# Refining a minibinder against an anti-sigma factor antagonist

The target is an anti-sigma factor antagonist from Allobranchiibius: MQVSVLGSPETDPLVLNVQGDLDATTSPVLRAELARLMAARNARVVLDLRGVPFLDSTGLGVLVGRLRSIRLAGGDLVLVIDNERVLRNFAITGLNKVFQIFSSRDEALTTLG

The starting design is a helical minibinder of 78 residues: SFMDEYNKLRNRFIKVAEEVEDDEEFEEEAEEISEDLEELQLAIIKDPDADEEEVEELMSLIARLPMTIYARRQARRQ

Structure prediction before any mutation:
Amino acid sequence: MQVSVLGSPETDPLVLNVQGDLDATTSPVLRAELARLMAARNARVVLDLRGVPFLDSTGLGVLVGRLRSIRLAGGDLVLVIDNERVLRNFAITGLNKVFQIFSSRDEALTTLG
Amino acid sequence: SFMDEYNKLRNRFIKVAEEVEDDEEFEEEAEEISEDLEELQLAIIKDPDADEEEVEELMSLIARLPMTIYARRQARRQ
Repeated sequence: MQVSVLGSPETDPLVLNVQGDLDATTSPVLRAELARLMAARNARVVLDLRGVPFLDSTGLGVLVGRLRSIRLAGGDLVLVIDNERVLRNFAITGLNKVFQIFSSRDEALTTLG
Repeated sequence: SFMDEYNKLRNRFIKVAEEVEDDEEFEEEAEEISEDLEELQLAIIKDPDADEEEVEELMSLIARLPMTIYARRQARRQ
């Protein structure tokens, strides 16, 4: 599992891409990378999860922790997901009502812009 | 505490899963518990005093319970 910056790390919003499973094994890495990349940076982040084929409750916990942190700082974190299996997990947990979720990066950038 | 509120909802679901035989009643109780979990999620997200590591752990637990509820609802529909 890897996290990368799409384009420049100075952009507003900051655009991040995640590739690989989000589970108990990978969650410590996800937490550390998101904390590092989002710390004292842009108040608006687009997290592209289209490269994530599997996401469990541990992965969801990390994402909510990041959402809470950025919202308390006055920003927001939005998601890009097109995988129906992953979208179903957000719907089951009610987190689709908590996060703004877009099916494409262009939609997310337009809405934040 | 948020953990106490979570445990109350978890224990409530265990009781519903063990005792409610009527499928319509089960669906109603499961939906109410899910709605209460969503409210708990929002309360945790908005609380500026919660420790970040505790929030992450608690949210992982809270996310798991709706997935368990969903699985039990699907099993009963078989």

The target's site is mostly helical. It combines a nonpolar surface (Leu60, Gly61, Val64, Ile92, Leu95, Val98) with several basic residues (Arg31, Arg66, Arg68, Lys97). The binder meets it with helix 2, helix 3 and the loop between them.

All structures and binding effects described here come from computation, not measurement. Each step makes substitutions in the parent, the best design so far, and they carry forward only if predicted binding improves. Substitutions always refer to the binder.

1. The first step is p.Glu29Lys + p.Ala50Val + p.Ala63Phe. Binder Glu29 has no stable target contact, loop residue Ala50 makes a backbone hydrogen bond to target Arg68, and Ala63 in helix 3 rests on target Ser57 and Leu60. Relative to the parent, the set is predicted to be detrimental to binding. Phe63 additionally reaches target Val64, Thr93 and Leu95, but packing on target Gly94 and Ile92 diminishes elsewhere. The large ring may shift how the helices sit.

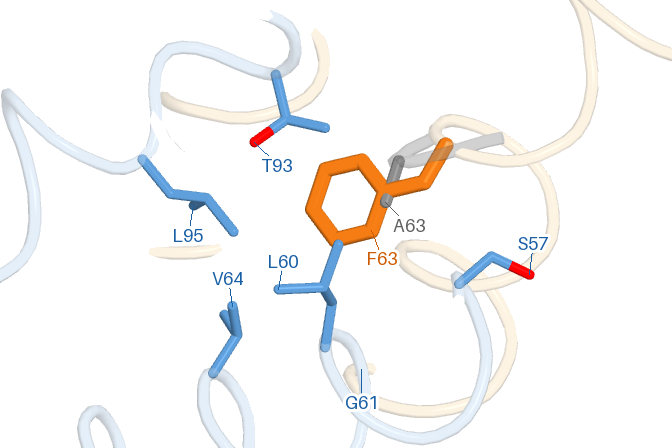
The p.Ala63Phe site, with the old side chain gray, the new one orange, and target residues including Ser57, Leu60 and Leu95 blue. Dashes in these pictures mark polar contacts in a single prediction; the description keeps to bonds found in a majority of the models.

2. Next comes p.Glu38Asp + p.Glu56Leu + p.Ser60Met. Binder Glu38 in helix 2 and Glu56 in helix 3 form salt bridges with target Lys97 and Arg31, respectively, while Ser60 grazes target Ser57, Thr58 and Gly61. The variant is predicted to bind far worse. It cannot be placed reliably on the target, so lost charge pairing and crowding by methionine are only possible explanations.

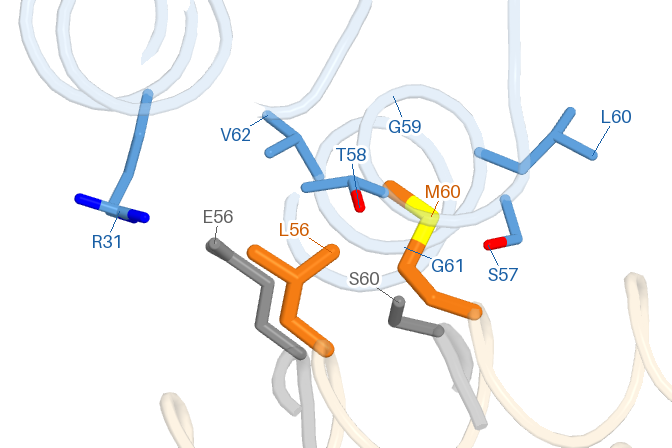
The substitutions p.Glu56Leu + p.Ser60Met, overlaid on the parent's pose near target Arg31, Ser57 and Gly61.

3. In p.Asp47His + p.Glu52Ser + p.Glu56Trp, three binder acids change. Loop residue Asp47 has a backbone hydrogen bond to target Arg68, Glu52 in helix 3 engages target Arg66 and Ser69, and Glu56 pairs with target Arg31. This binder is expected to stick far less well than the parent. His47 keeps the backbone bond and Trp56 still packs, but both original salt bridges vanish. A new one from binder Glu53 to target Arg31 apparently cannot compensate.

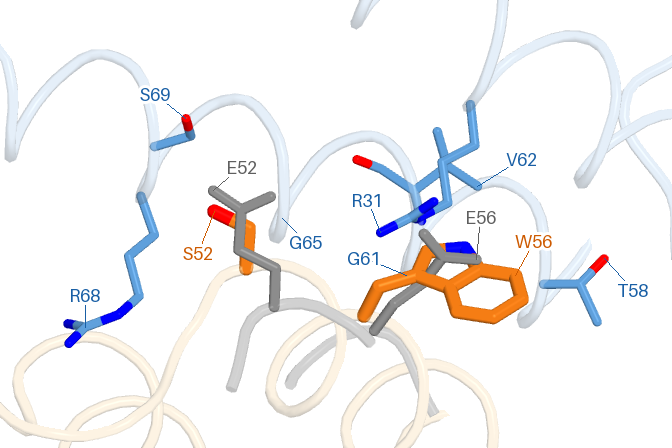
A view of p.Glu52Ser + p.Glu56Trp with target Arg31, Val62 and Ser69.

4. This step tries p.Asp49Met + p.Ala50Gly + p.Met59Phe. Binder Asp49 brushes target Arg68, Ala50 bonds to it through the backbone, and Met59 in helix 3 lies against target Val64. In the model, the variant looks like a worse binder than the parent. The loop contacts persist and Phe59 adds target Leu95, but the far end of helix 3 loses packing on target Asn89, Ile92 and Thr93. The ring may tilt that helix, or glycine may loosen the loop.

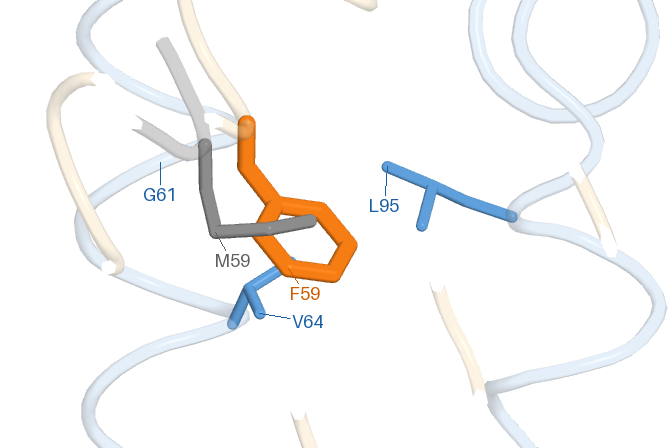
The p.Met59Phe site beside target Gly61, Val64 and Leu95.

5. Consider p.Pro48Lys + p.Glu53Ala + p.Tyr70His. Binder Pro48 makes a backbone hydrogen bond to target Arg68, Glu53 has no lasting contact, and Tyr70 in helix 3 leans on target Ile92. The set is expected to be beneficial for binding, and the variant becomes the parent. His70 retains its target partner, while Lys48 only skims target Arg68 and Leu72. Binder Val55 gains packing on target Val64 and Gly65. Removing proline may let the loop settle differently, though no substitution is tested alone.

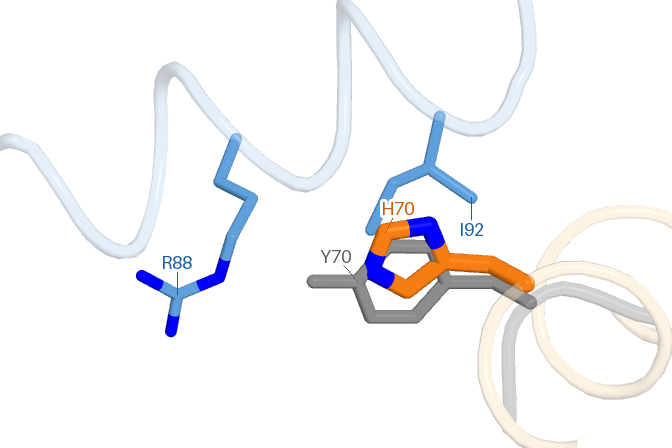
The p.Tyr70His site beside target Arg88 and Ile92.

6. The new parent receives p.Gln41Asn + p.Lys48Gln + p.Asp51Val. Binder Gln41 in helix 2 hydrogen-bonds to the backbone of target Thr93, whereas Lys48 and Asp51 only brush target Arg68. The variant is computed to bind far worse. No dependable bound arrangement emerges. Asparagine, one carbon shorter than glutamine, may fail to reach the target backbone, but the loop changes could also matter.

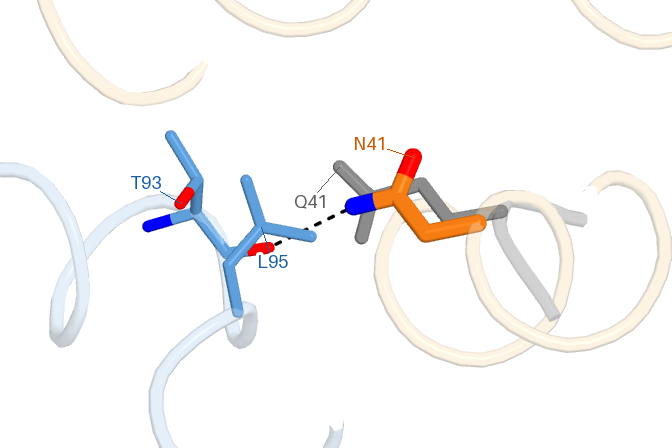
The p.Gln41Asn site with target Thr93 and Leu95.

7. Now take p.Ala50Ser + p.Glu52Lys + p.Val55Phe. Binder Ala50 bonds to target Arg68, Glu52 pairs with target Arg66, and Val55 in helix 3 nestles against target Val64, Gly65 and Arg68. The resulting binder is predicted to stick far less well than the parent. Its position on the target is uncertain. Lysine would face a like charge, and phenylalanine may be too large for valine's space.

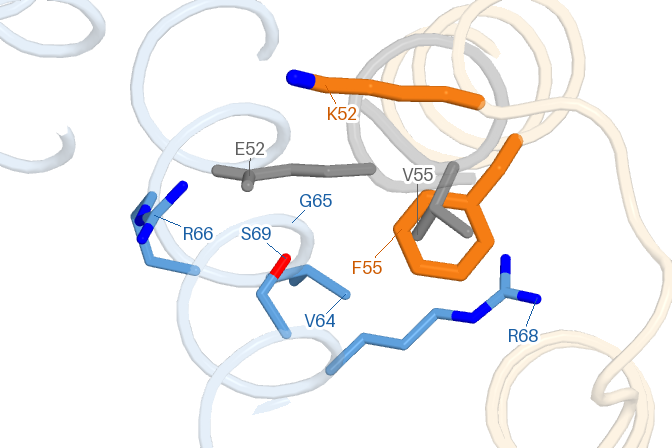
A view of p.Glu52Lys + p.Val55Phe with target Val64, Arg66 and Arg68.

8. The pair p.Ala50Thr + p.Glu52Lys again alters the binder's partners for target Arg68 and Arg66, this time retaining binder Val55. Computationally, it looks like a far worse binder than the parent, again without a trustworthy placement. A large loss therefore does not require Phe55. The shared charge reversal is the likeliest cause, although binder Ala50 changes both times.

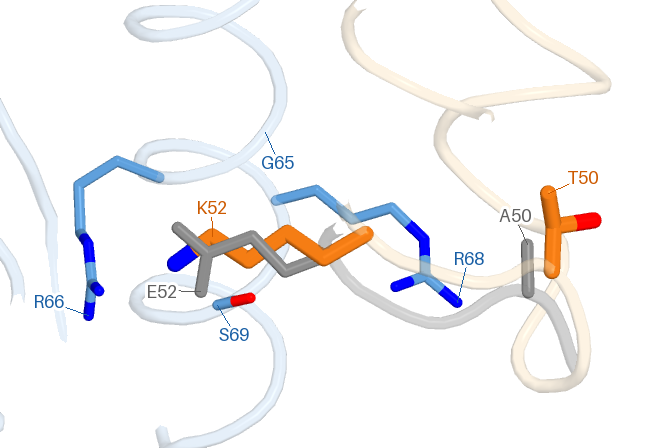
The substitutions p.Ala50Thr + p.Glu52Lys, overlaid on the parent's pose near target Arg66, Arg68 and Ser69.

9. The set p.Gln41Leu + p.Glu52Ala + p.Glu56Asp replaces the binder's polar partners for target Thr93, Arg66 and Arg31, respectively. It is expected to be detrimental to binding relative to the parent. Leu41 trades a hydrogen bond for packing on target Leu95 and Val98, and Ala52 makes no stable contact. Asp56 keeps the salt bridge but loses packing on target Arg31, Gly61 and Val62, suggesting that glutamate's length matters alongside its charge.

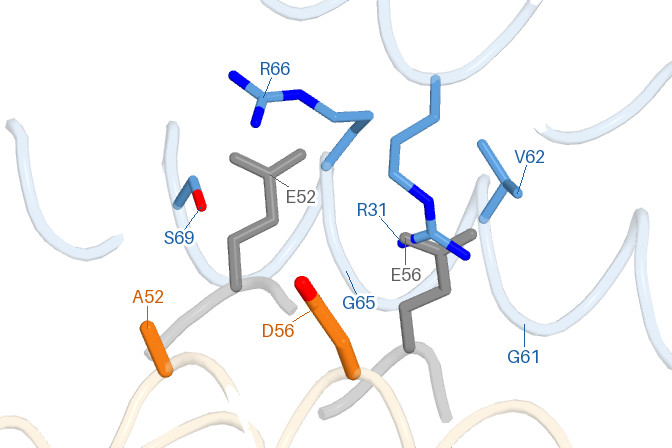
A view of p.Glu52Ala + p.Glu56Asp with target Arg31, Arg66 and Ser69.

10. Next is p.Ile45Trp + p.Ala50Asp. Binder Ile45 in helix 2 sits against target Val64 and Val98, and both old residues make backbone hydrogen bonds to target Arg68. The variant is predicted to bind worse than the parent. Both bonds survive, and Trp45 extends its packing to target Leu67, Arg68 and Arg71. The contacts do not explain the loss, a reminder that touching more surface need not help.

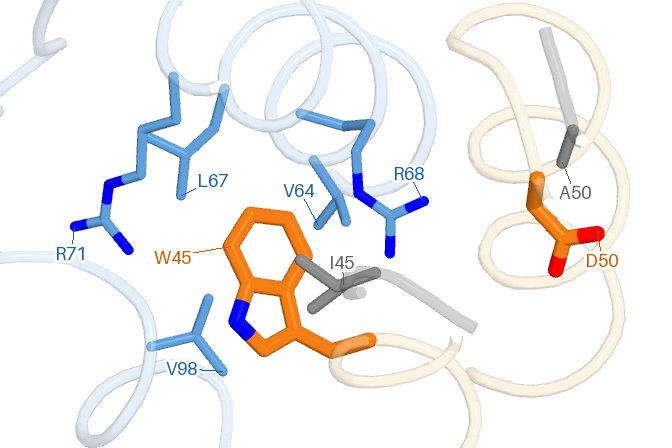
A view of p.Ile45Trp + p.Ala50Asp with target Val64, Arg68, Arg71 and Val98.

11. This step introduces p.Glu38Gln + p.Pro66Gln. Binder Glu38 touches target Gly94 and pairs with target Lys97, while Pro66 in helix 3 contacts target Ile92 and Thr93. The binder bearing both is predicted to stick far better, and it becomes the parent. Gln38 keeps its packing without the salt bridge, Gln66 touches target Thr93, and binder Ser60 gains a hydrogen bond to the backbone of target Ser57. Proline disrupts helical hydrogen bonding, so its removal may seat helix 3 better, but either substitution could be responsible.

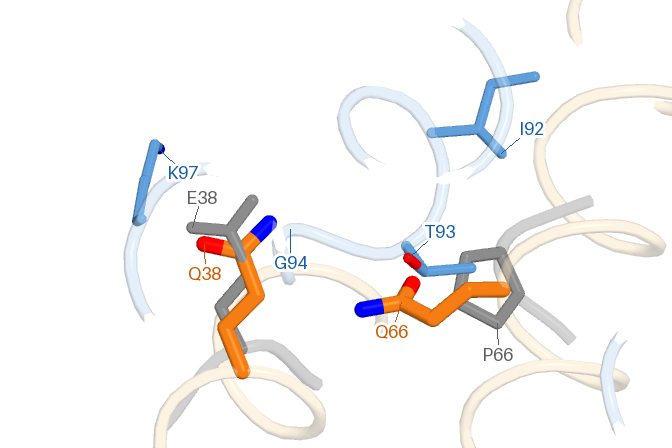
A view of p.Glu38Gln + p.Pro66Gln with target Ile92, Thr93, Gly94 and Lys97.

12. With p.Met59Ile + p.Met67Leu, two methionines in helix 3 change. Met59 contacts target Val64, and Met67 contacts target Ser57, Asn89 and Thr93. The modelled variant looks like neither a better nor a worse binder, so the parent stays. Ile59 adds target Gly61, while Leu67 moves onto target Ile92. Nonpolar side chains of similar size seem to offer an even exchange.

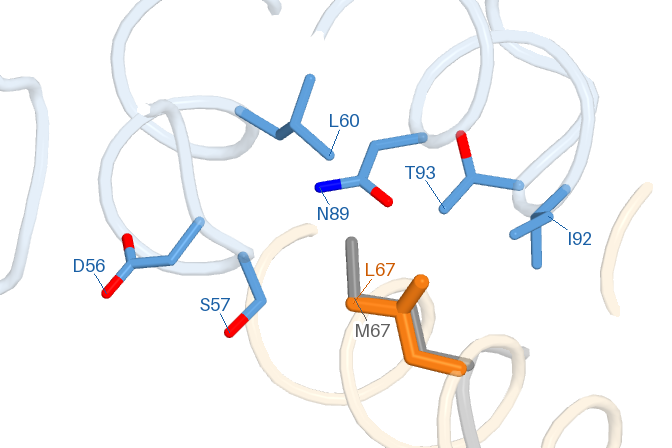
The p.Met67Leu site among target Ser57, Asn89, Ile92 and Thr93.

13. Now consider p.Val55Ala + p.Glu56Leu. Binder Val55 rests on target Arg68, and Glu56 lies across target Gly61 and Val62 while pairing with target Arg31. The pair is predicted to be detrimental to binding. Ala55 keeps its contact and Leu56 retains some packing, but the salt bridge disappears, as do hydrogen bonds to target Thr93 and Ser69 elsewhere. Nonpolar contact appears to be a poor replacement for the charge pair.

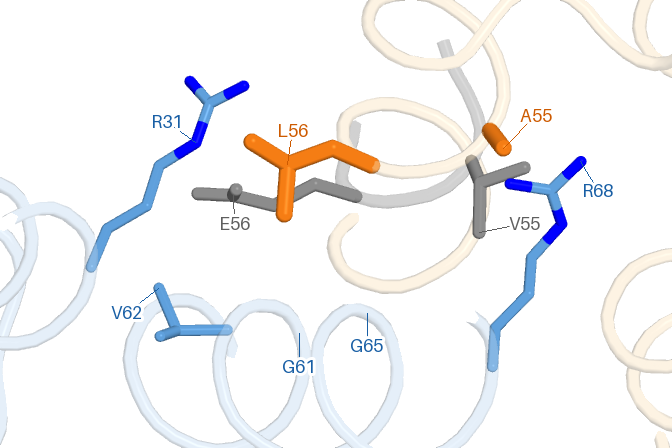
A view of p.Val55Ala + p.Glu56Leu with target Arg31, Val62 and Arg68.

14. The set p.Glu28Ala + p.Met59Ile + p.Met67Leu changes binder Glu28, a helix 2 residue without stable target contact, and the methionines facing target Val64 and Asn89. The variant is computed to bind about as well as the parent. Ile59 touches target Gly61 and Val64, and Leu67 touches target Asn89 and Ile92. Removing a charge outside the interface seems to add little.

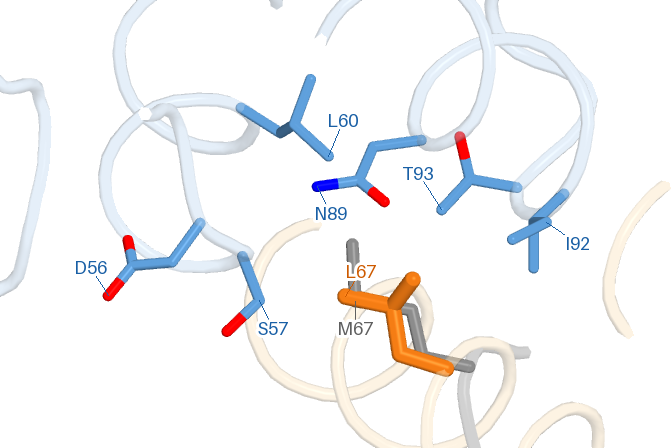
The p.Met67Leu site with target Leu60, Asn89 and Ile92.

15. In p.Ala50Val + p.Ser60Ala, both old residues make hydrogen bonds, Ala50 to target Arg68 and Ser60 to target Ser57. This binder is expected to stick about as well as the parent. Val50 preserves the backbone bond, while Ala60 lacks the hydroxyl and only grazes the target. The apparent tolerance of Val50 points toward Phe63 as the problem in step 1, although that parent differs.

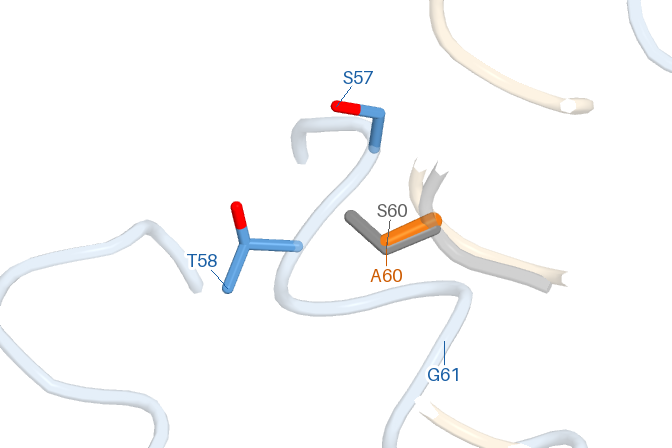
The p.Ser60Ala site beside target Ser57, Thr58 and Gly61.

16. Next, p.Val20Asp + p.Met59Ile + p.Met67Leu alters a binder loop residue with no lasting target contact, plus the methionines on target Val64 and Asn89. In the prediction, the variant looks no better or worse a binder than the parent. Ile59 and Leu67 pack as in step 14, and Asp20 stays unengaged, which probably explains why its charge matters little.

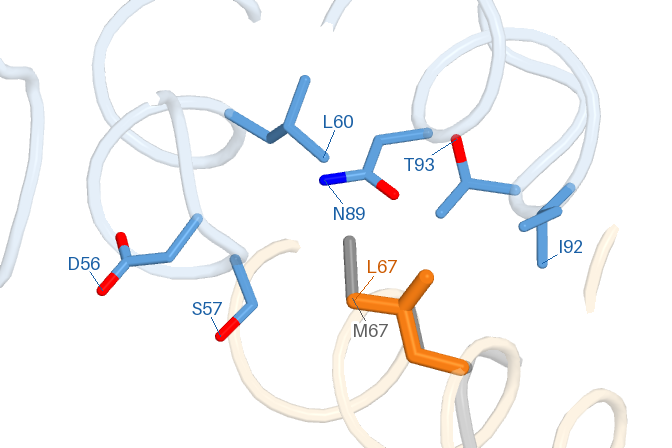
The p.Met67Leu site near target Asn89, Ile92 and Thr93.

17. This step makes p.Asp47Tyr + p.Glu52Trp + p.Val55Gln. Binder Asp47 and Val55 contact target Arg68, while Glu52 engages target Arg66 and Ser69. The set is expected to be very detrimental to binding. Tyr47 loses the backbone bond to target Arg68, although Trp52 lies against that arginine and Gln55 hydrogen-bonds to it. These contacts apparently cannot replace the lost ones, notably glutamate's salt bridge.

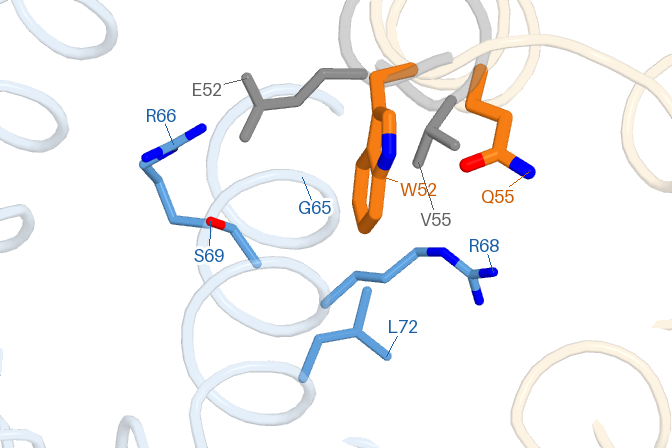
A view of p.Glu52Trp + p.Val55Gln with target Arg66, Arg68 and Ser69.

18. The pair p.Asn11Asp + p.Ser60Ala changes binder Asn11, a helix 1 residue without stable target contact, and Ser60, which bonds to the backbone of target Ser57. The variant is predicted to bind about equally well, and the parent stays. Asp11 remains unengaged and Ala60 makes only glancing contact. As in step 15, the serine's hydrogen bond appears dispensable.

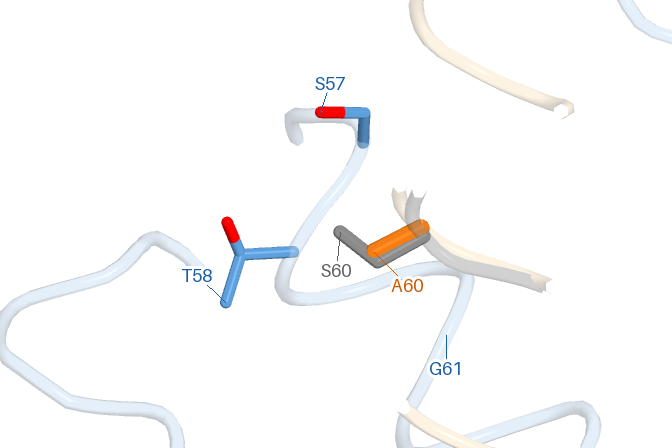
The p.Ser60Ala site with target Ser57, Thr58 and Gly61.

The best design, predicted to bind far better than the start and with a confidently modelled interface, carries p.Glu38Gln + p.Pro48Lys + p.Glu53Ala + p.Pro66Gln + p.Tyr70His from steps 5 and 11: SFMDEYNKLRNRFIKVAEEVEDDEEFEEEAEEISEDLQELQLAIIKDKDADEAEVEELMSLIARLQMTIHARRQARRQ

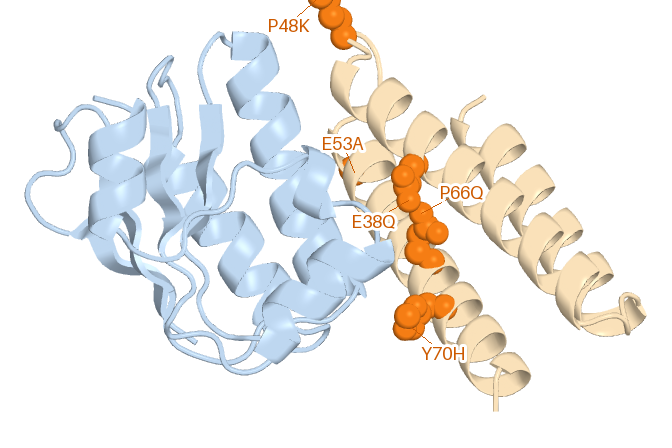
The whole final complex, with the target pale blue, the binder pale orange, and side chains that differ from the start as orange spheres.

For this target, the predictions favor glutamates at binder positions 52 and 56, facing target Arg66 and Arg31. Every variant replacing either fares worse, though always with other substitutions present. They also favor a loop that holds target Arg68 through backbone hydrogen bonds, flanked by medium-sized aliphatic residues at binder Ile45 and Val55, and a glutamine at binder position 41 that reaches the backbone of target Thr93.

Along binder helix 3, the favored pattern is a small residue at 63 and aliphatic or methionine side chains at 59 and 67. The improving sets bring glutamines to binder positions 38 and 66, lysine to 48, alanine to 53 and histidine to 70. Each set removes a proline, a suggestive but unproven link. Neither the salt bridge to target Lys97 nor the hydroxyl of binder Ser60 appears essential.

The predictions argue against positive charge at binder position 52, and against shortening binder Gln41 or Glu56. They also discourage large aromatic residues at binder positions 45, 47, 52, 55, 56, 59 and 63, since every set containing one is computed to bind worse, even when the ring reaches more of the target.